Client: Which surface of the target does the binder cover?

Consultant: The target is a MarR family DNA-binding transcriptional regulator from Bacteroidota, possibly just one domain of it. The binder covers a helical face and the neighbouring strands and loops. All structures and binding effects here are computed, not measured.

Client: The target sequence is: MKDFALELGCLGFTMRLKRLADALIQDGKRMYKELGVDIEPNWYVIFRLLKREGEMSVTEISERIGMAHPSVIALTNKMMKAGYLSSNQCTDDSRRRLLNLSDKALEALPQLEEIWNAGERGVINALEGTNTMEILSLIEQRFSEKGFRERTIEELNKNS

The starting 82-residue minibinder is: DNEDVIVDLLQDFYQEFDDAEKDDQVKVLEKFIDKVEENFQVDDELEKIFKNFKKIIKDADDGVDEDDLVDFFEEVFDEVMQ

The two are predicted to dock like this:
């Protein structure tokens, strides 16, 4: 069966990336369900970040992982509802709310890290010989320097 | 600062909204609106954003879609921080 997205040329780039990411996210959800672990795939980055850096505000998390504040709020609230994050309001500074890993999260980390290490080995195997991570970094760099909007507007202006 | 204030208000709203029964979600929104008005100047655009989301809550049969909720948060955050 021919995949029409492949026929779109370079403009199909974004759709193909999103489609691939969505498929991998869904597969990760199935993995956690099969292993009996009550987390979502996108919580991984928050676990890693808070373990490494300690408590952080939503704004600090947003800056460190390049995710919009509203998305971080939704993500971390789901993690708090599941019992993996706790919050404290700082009383000696601004009225900032700091998030940290709960006792439940700390107790779960050894098992979670074992799963994530196995997942990393699986990705390394799947990507072996493809230069994918290097290419991905290059793409990220180019679009951070001049995004899709600016590139498109510049091409339109060449015809006027 | 204003960024920490609106983030804090949005975090409280999300938690209360997520915990609320469908029939109470408009009341939770109205409480959030009051808190925003206490802390920020609410212009015509922000009033439209609140009105539109209130309609989304009332029209949702099975609860508000998470994408709609995150979009609402982005609109409020962007307007407050303009």
């Amino acid at each position: 069966m021919k995949d029409f997205a492949l026929e779109l040329g370079c403009l199909g780039f974004t759709m193909r990336l999103k489609r691939l990411a969505d498929a991998l996210i869904q597969d990760g959800k199935r993995m956690y369900k099969e292993l009996g672990v009550d987390i979502e795939p996108n919580w991984y980055v928050i676990f890693r970040l808070l373990k490494r850096e300690g408590e952080m505000s939503v704004t600090e998390i947003s800056e460190r992982i390049g995710m919009a504040h509203p998305s971080v709020i939704a993500l971390t609230n789901k993690m708090m509802k599941a019992g993996y994050l706790s919050s404290n309001q700082c009383t000696d500074d601004s009225r900032r709310r700091l998030l940290n890993l709960s006792d439940k999260a700390l107790e779960a980390l050894p098992q979670l890290e074992e799963i994530w290490n196995a997942g990393e080995r699986g990705v390394i195997n799947a990507l072996e010989g493809t230069n994918t991570m290097e290419i991905l970094s290059l793409i990220e760099q180019r679009f951070s320097e001049k995004g899709f909007r600016e590139r498109t507007i510049e091409e339109l202006n060449k015809n006027s | 600062d204003n960024e920490d204030v609106i983030v804090d208000l949005l975090q409280d709203f999300y938690q209360e909204f997520d915990d609320a029964e469908k029939d109470d979600q408009v009341k939770v929104l109205e409480k959030f609106i009051d808190k925003v008005e206490e802390n920020f100047q609410v212009d015509d655009e922000l009033e439209k954003i609140f009105k539109n989301f209130k309609k989304i809550i009332k029209d949702a049969d099975d609860g508000v879609d998470e994408d709609d909720l995150v979009d609402f948060f982005e609109e409020v955050f962007d307007e407050v921080m303009q």

How does it sit there?

Consultant: Its helix 1 runs past the target's Val58, Ile73, Asn77, Lys81 and Arg97, while its helix 4 meets the target's His69, Pro70, Ile73 and Lys78.

Client: After the Q11M mutation, does binding go down?

Consultant: No, it is predicted to go up, and this design becomes the current lead. Gln11, in binder helix 1, lies against the target's Val58, Ile73 and Arg97. Methionine keeps those contacts, reaches target Leu99 and adds a backbone hydrogen bond to target Asn77. A flexible, nonpolar chain probably suits this largely hydrophobic patch better than an amide.

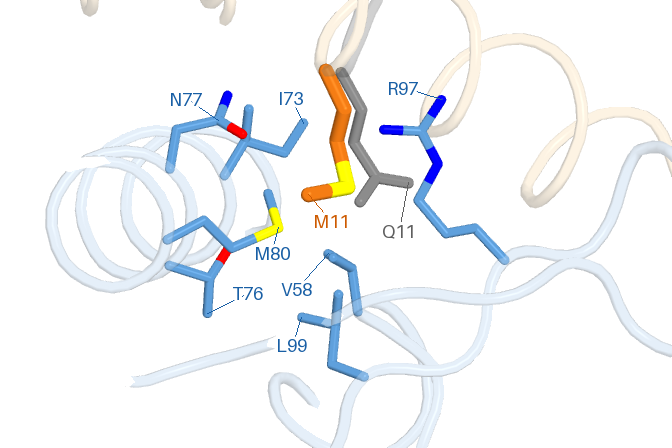
Q11M, with the old side chain gray, the new one orange, and target residues including Val58, Ile73 and Leu99 blue. In every panel, a dashed line is a polar contact in that particular model; the discussion ignores those that don't recur across predictions.

Client: If I introduce V5T and D44P, what happens to binding?

Consultant: Predicted binding stays put, and so does the lead. Threonine is about valine's size and rests against the target's Arg95 just as valine does. Binder position 44, in helix 3, has no lasting target contact either way.

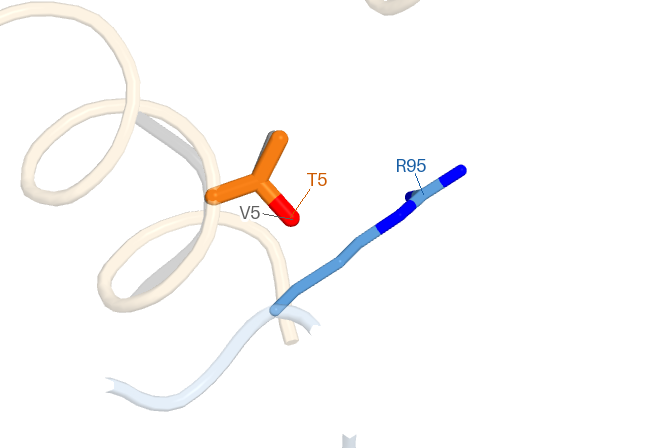
V5T beside target Arg95.

Client: Weaker or stronger: the binder with E3Y, M11F and D12Y?

Consultant: Much weaker, by prediction, so all are dropped. Tyr3 loses the glutamate's hydrogen bond to the target's His69. Phe11 reaches target Met80 but loses Ile73, and Tyr12 replaces a salt bridge to target Arg97 with a hydrogen bond and side-chain contact. Rigid rings may fit helix 1's contact face poorly, though no single mutation can be blamed.

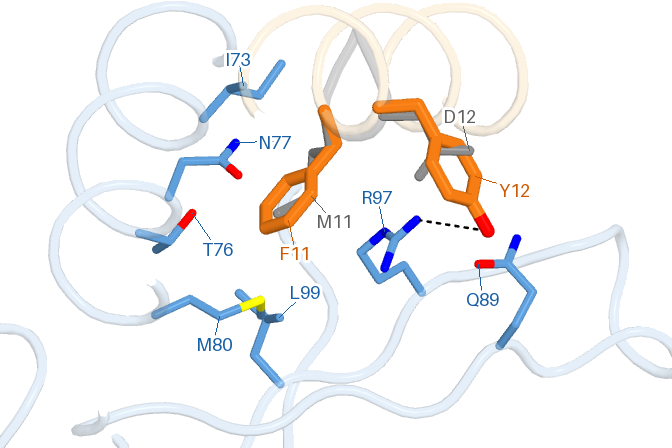
M11F and D12Y near target Ile73, Met80 and Arg97.

Client: Would the L10M and Y14V variant be a stronger or weaker candidate?

Consultant: Stronger, the predictions suggest, and it becomes the current lead. Met10 keeps leucine's contact with the target's Ile73. Val14 gives up tyrosine's contact with target Ala74 but stays against Asn77, which now also hydrogen-bonds to binder Asp18. A smaller residue at 14 may let helix 1 settle better, but the two mutations share the credit.

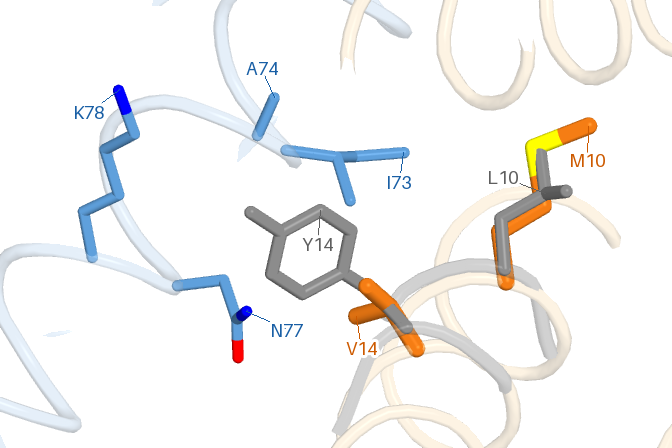
Y14V and L10M near target Ile73, Ala74 and Asn77.

Client: Assess whether E38D, F73L and E74N damage binding.

Consultant: They don't; predicted binding improves, and all are carried forward. Binder position 38, in helix 2, makes no regular target contact. In helix 4, Leu73 and Asn74 lie against the target's Pro70, as their predecessors do. Contact with target Ile73 shifts from binder Val7 to Val14, so the gain may reflect a subtle reseating.

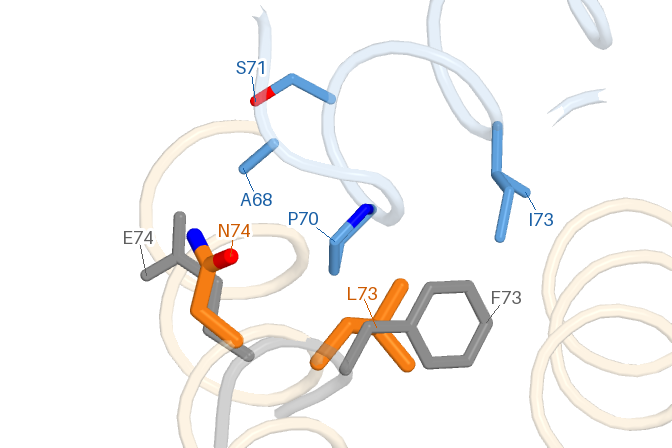
E74N and F73L around target Pro70.

Client: Briefly: D19S with V26L, and binding?

Consultant: No predicted effect, so the lead stands. Ser19 loses the aspartate's salt bridge to the target's Lys81, suggesting that this pairing is dispensable. Binder position 26 stays off the interface.

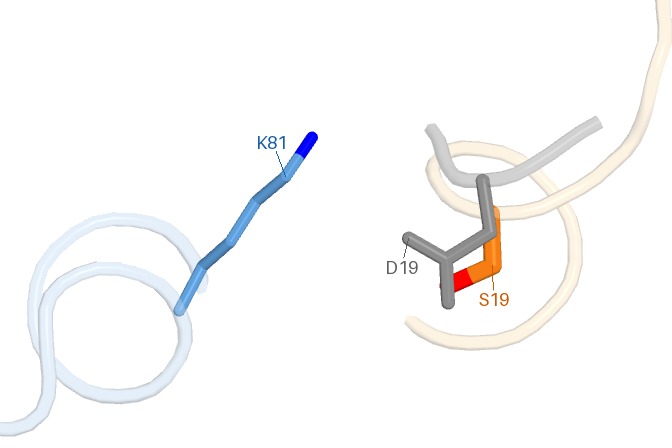
D19S and target Lys81.

Client: After V14F, E66K and L73K, does binding go down?

Consultant: Yes, sharply in the predictions, and they are discarded. Phe14 only grazes the target's Ile73 and Asn77, where valine sits snugly. Lys66 forfeits the salt bridge to target Lys78, and Lys73 brings a charge beside nonpolar target Pro70. Binder Glu3 also loses its hydrogen bond to target His69. Any of these could contribute, despite some new contacts along helix 1.

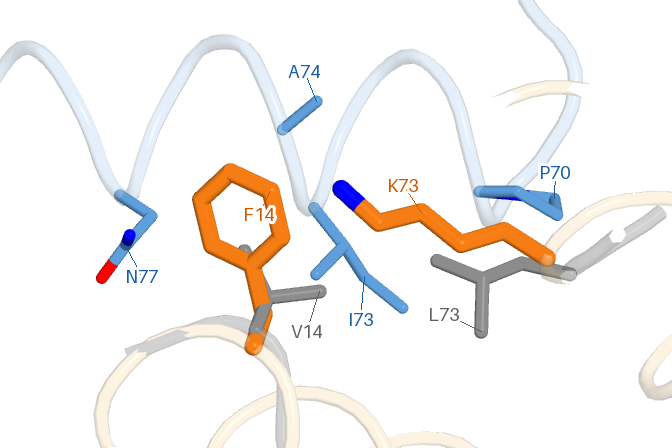
V14F and L73K near target Pro70, Ile73 and Asn77.

Client: What happens to binding if I introduce E3D, N39P and L73H?

Consultant: Predicted binding decreases, so the lead is unchanged. Asp3 seems too short to keep glutamate's hydrogen bond to the target's His69 or its contact with Thr59. Pro39 loses a faint contact with target Arg95 and could disturb binder helix 2. His73 still meets target Pro70, but with a polar ring. Their separate effects are unknown.

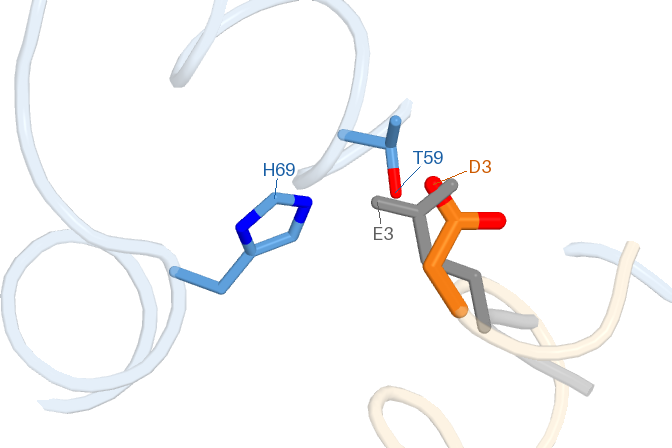
E3D beside target Thr59 and His69.

Client: Weaker or stronger with D4E?

Consultant: Neither, as modelled, and it isn't kept. Binder Asp4 touches the target's Arg96 but sits near the like-charged Asp93. Glutamate leaves both and hydrogen-bonds to target Thr59, apparently an even trade.

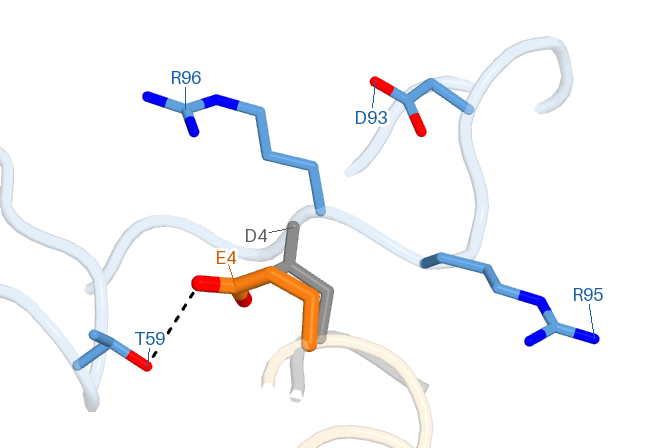
D4E among target Thr59, Asp93 and Arg96.

Client: Would E3K, D4Y and Q15E make a stronger or weaker candidate?

Consultant: Neither; it is predicted to be equivalent, and the lead stays. Lys3 touches the target's His69 without the hydrogen bond. Tyr4 removes the repulsion with target Asp93 and leans on Thr59 and Arg96. Position 15 goes from brushing target Asn77 to a backbone hydrogen bond with Lys81. Gains and losses may cancel.

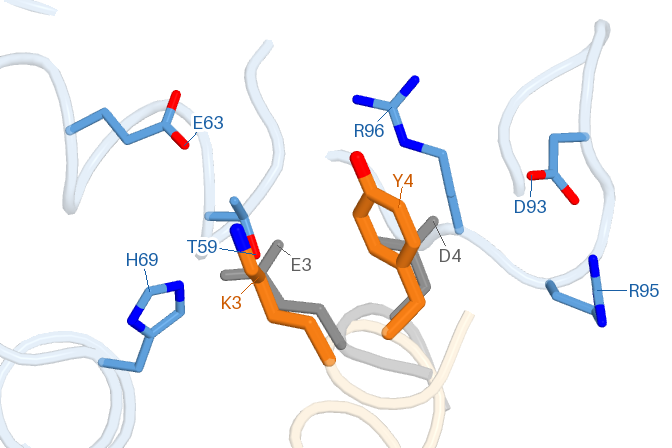
D4Y and E3K near target Thr59, His69 and Arg96.

Client: Assess whether V14S damages binding.

Consultant: It does; predicted binding suffers, so valine stays. Serine hydrogen-bonds to the target's Asn77 but loses valine's nonpolar contact with Ile73. Binder Asp18 also loses its salt bridge to target Lys81, and Asp4 its contact with target Arg96. Smallness alone is apparently not enough at 14; some hydrophobic bulk seems to matter.

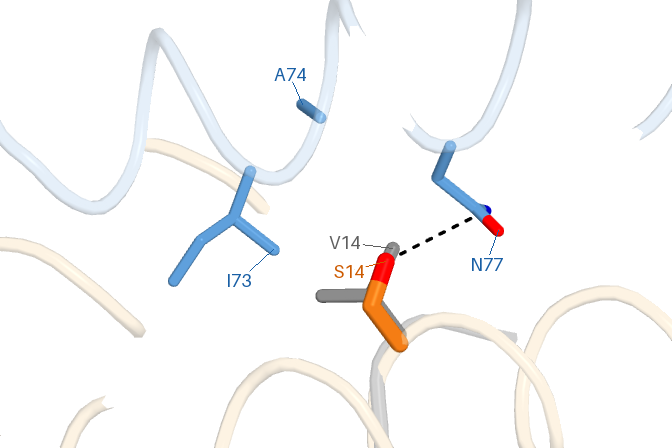
V14S beside target Ile73 and Asn77.

Client: Briefly: D4E, D8N and D18T, and binding?

Consultant: They improve it in the predictions, giving a new current lead. Glu4 moves clear of the target's Asp93 and has only glancing contacts. Asn8 exchanges a salt bridge with target Arg97 for contact along that residue and a hydrogen bond to the backbone of Arg95. Thr18 replaces a salt bridge to target Lys81 with hydrogen bonds to Lys81 and Asn77. Since D4E alone is neutral, the gain probably involves the uncharged replacements at 8, 18 or both.

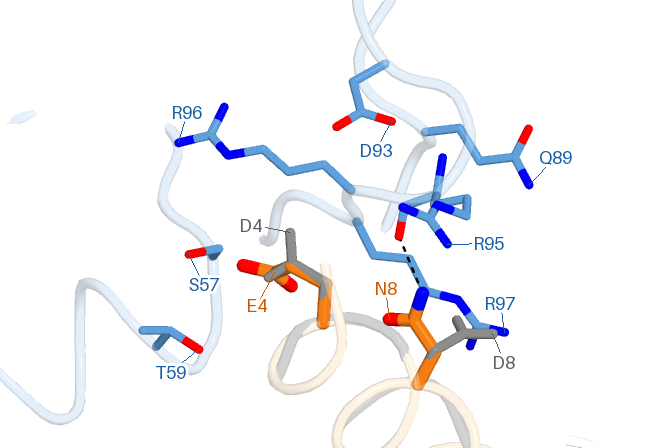
D4E and D8N near target Asp93, Arg95 and Arg97.

Client: After D12E and V70I, does binding go down?

Consultant: No, it is expected to stay level, and neither is adopted. Glu12 loses aspartate's salt bridge to the target's Arg97, while binder Ile70 touches target Ala74 in place of Pro70. Either both changes matter little or they offset each other.

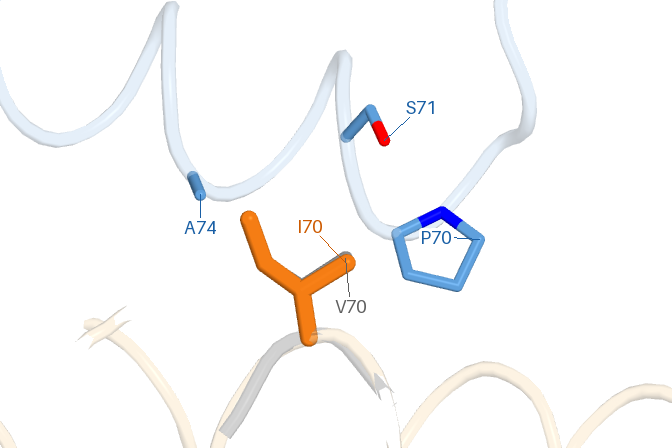
V70I near target Pro70 and Ala74.

Client: If I introduce N8W, Q15L and L73I, what happens?

Consultant: Predicted binding decreases greatly, so the lead holds. Trp8 spreads over the target's Gln89 and Ser94 through Arg97, but loses the hydrogen bond to the Arg95 backbone. Leu15, like glutamine, only skims target Asn77 and Lys81, and binder Ile73 still meets target Pro70. The polar loop may suit a large ring poorly, or isoleucine's branching may fit badly. More contact is no guarantee of a better design.

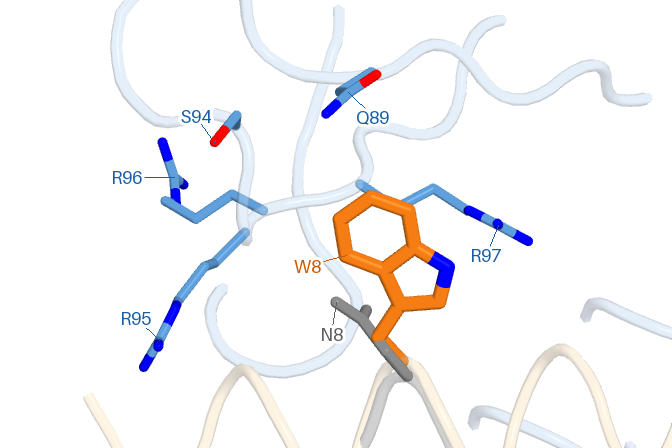
N8W against target Gln89 and Ser94 through Arg97.

Client: Weaker or stronger with D19S, E37R and Q82K?

Consultant: Neither, by prediction, so they are left out. Ser19 turns the salt bridge with the target's Lys81 into a hydrogen bond, again suggesting that charge is optional here. Binder positions 37 and 82 stay clear of the target.

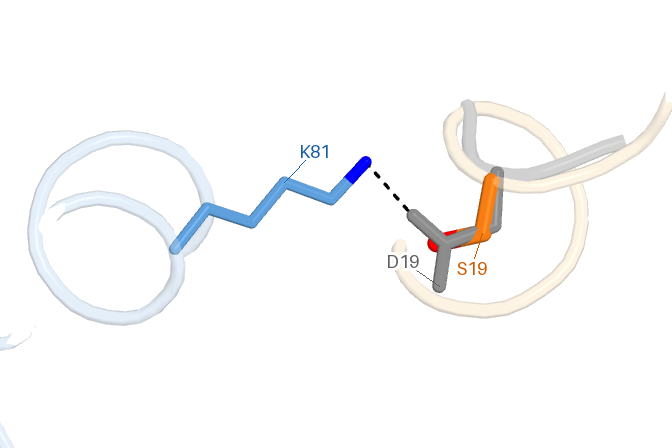
D19S beside target Lys81.

Client: Would Q15A with I33V be a stronger or weaker candidate?

Consultant: Neither; the two designs are computed to be about equal, and the lead remains. Gln15 hardly engages the target's Asn77 and Lys81, and Ala15 gains a backbone hydrogen bond to Lys81, so the long side chain seems unnecessary. Binder position 33 is outside the interface.

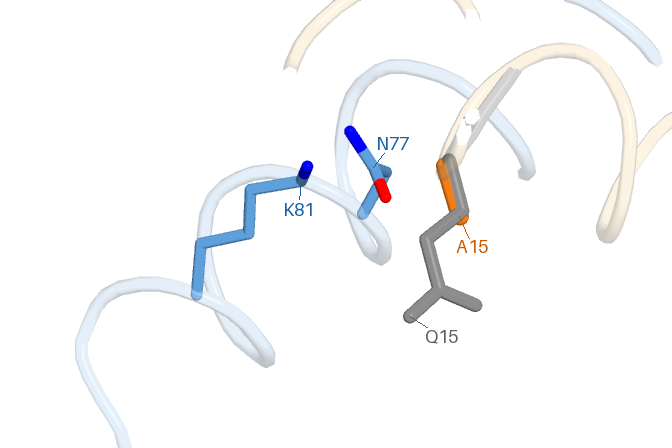
Q15A near target Asn77 and Lys81.

Client: Assess whether L73F damages binding.

Consultant: It does; modelled binding suffers, and leucine is kept. Both side chains rest on the target's Pro70, and binder Glu3 even gains contact with target His69, so the contacts don't explain the loss. Still, this lone reversal suggests that F73L contributes to the earlier gain.

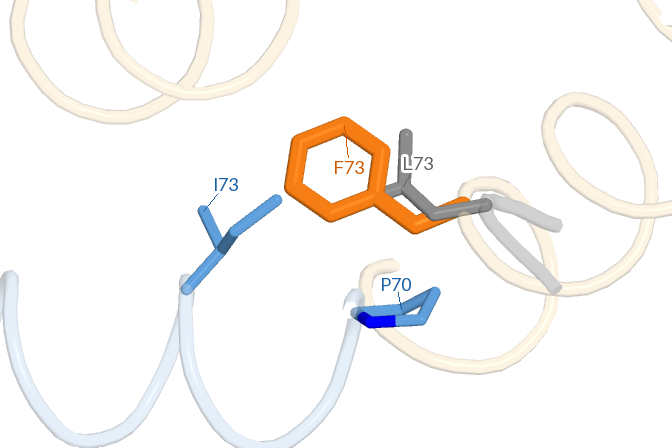
L73F near target Pro70 and Ile73.

Client: Briefly: E3K, E4M and L73Y, and binding?

Consultant: They impair it in the predictions and are set aside. Lys3 touches the target's His69 but loses the hydrogen bond, while Met4 settles against target Arg95 and Arg96. Tyr73 reaches target Ala74 as well as Pro70, and binder Met10 shifts from target Ile73 to Pro70. E3K also appears in a neutral design, whereas phenylalanine at 73 hurts on its own, so the ring is a plausible cause.

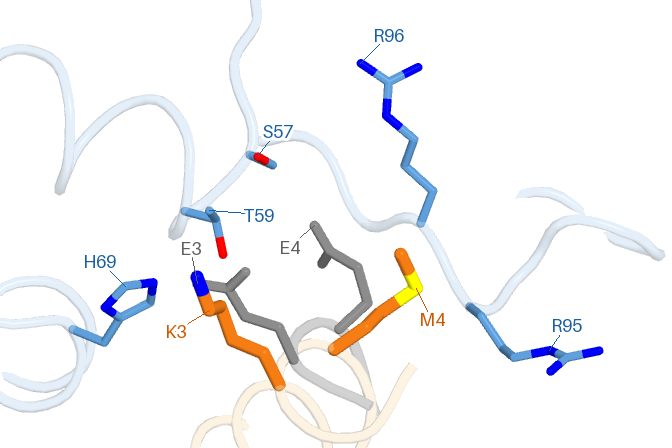
E4M and E3K near target His69, Arg95 and Arg96.

Client: Which design is best overall?

Consultant: The current lead, carrying D4E, D8N, L10M, Q11M, Y14V, D18T, E38D, F73L and E74N. It is predicted to bind far better than the start, with a confidently modelled interface.

Its sequence is: DNEEVIVNLMMDFVQEFTDAEKDDQVKVLEKFIDKVEDNFQVDDELEKIFKNFKKIIKDADDGVDEDDLVDFLNEVFDEVMQ

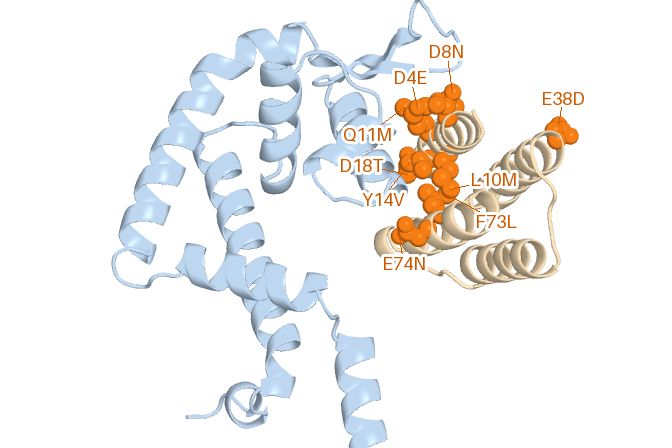
The final complex, with the target pale blue, the binder pale orange and side chains that differ from the start as orange spheres.

Client: So what does this target want from a binder?

Consultant: The predictions favor moderately sized nonpolar side chains over the target's Val58 and Ile73. The clearest preferences are methionine over glutamine at binder position 11 and valine over serine at 14, with Val7 and Met10 completing the patch. On helix 4, they favor leucine at 73 against target Pro70, flanked by Val70 and Asn74, with Phe77 on target His69.

Around that core, they favor a design with uncharged hydrogen-bonding residues: Asn8 to the target's Arg95 backbone and Thr18 to its Asn77 and Lys81. The best design also keeps Glu3 paired with target His69 and Glu66 with target Lys78, though neither is tested alone. Binder positions 4, 15 and 19 look tolerant.

The predictions argue against serine at 14 and phenylalanine at 73. With less certainty, because these come alongside other mutations, they also argue against aromatic rings at 8, 11 and 14, and against lysine, histidine, tyrosine or isoleucine at 73.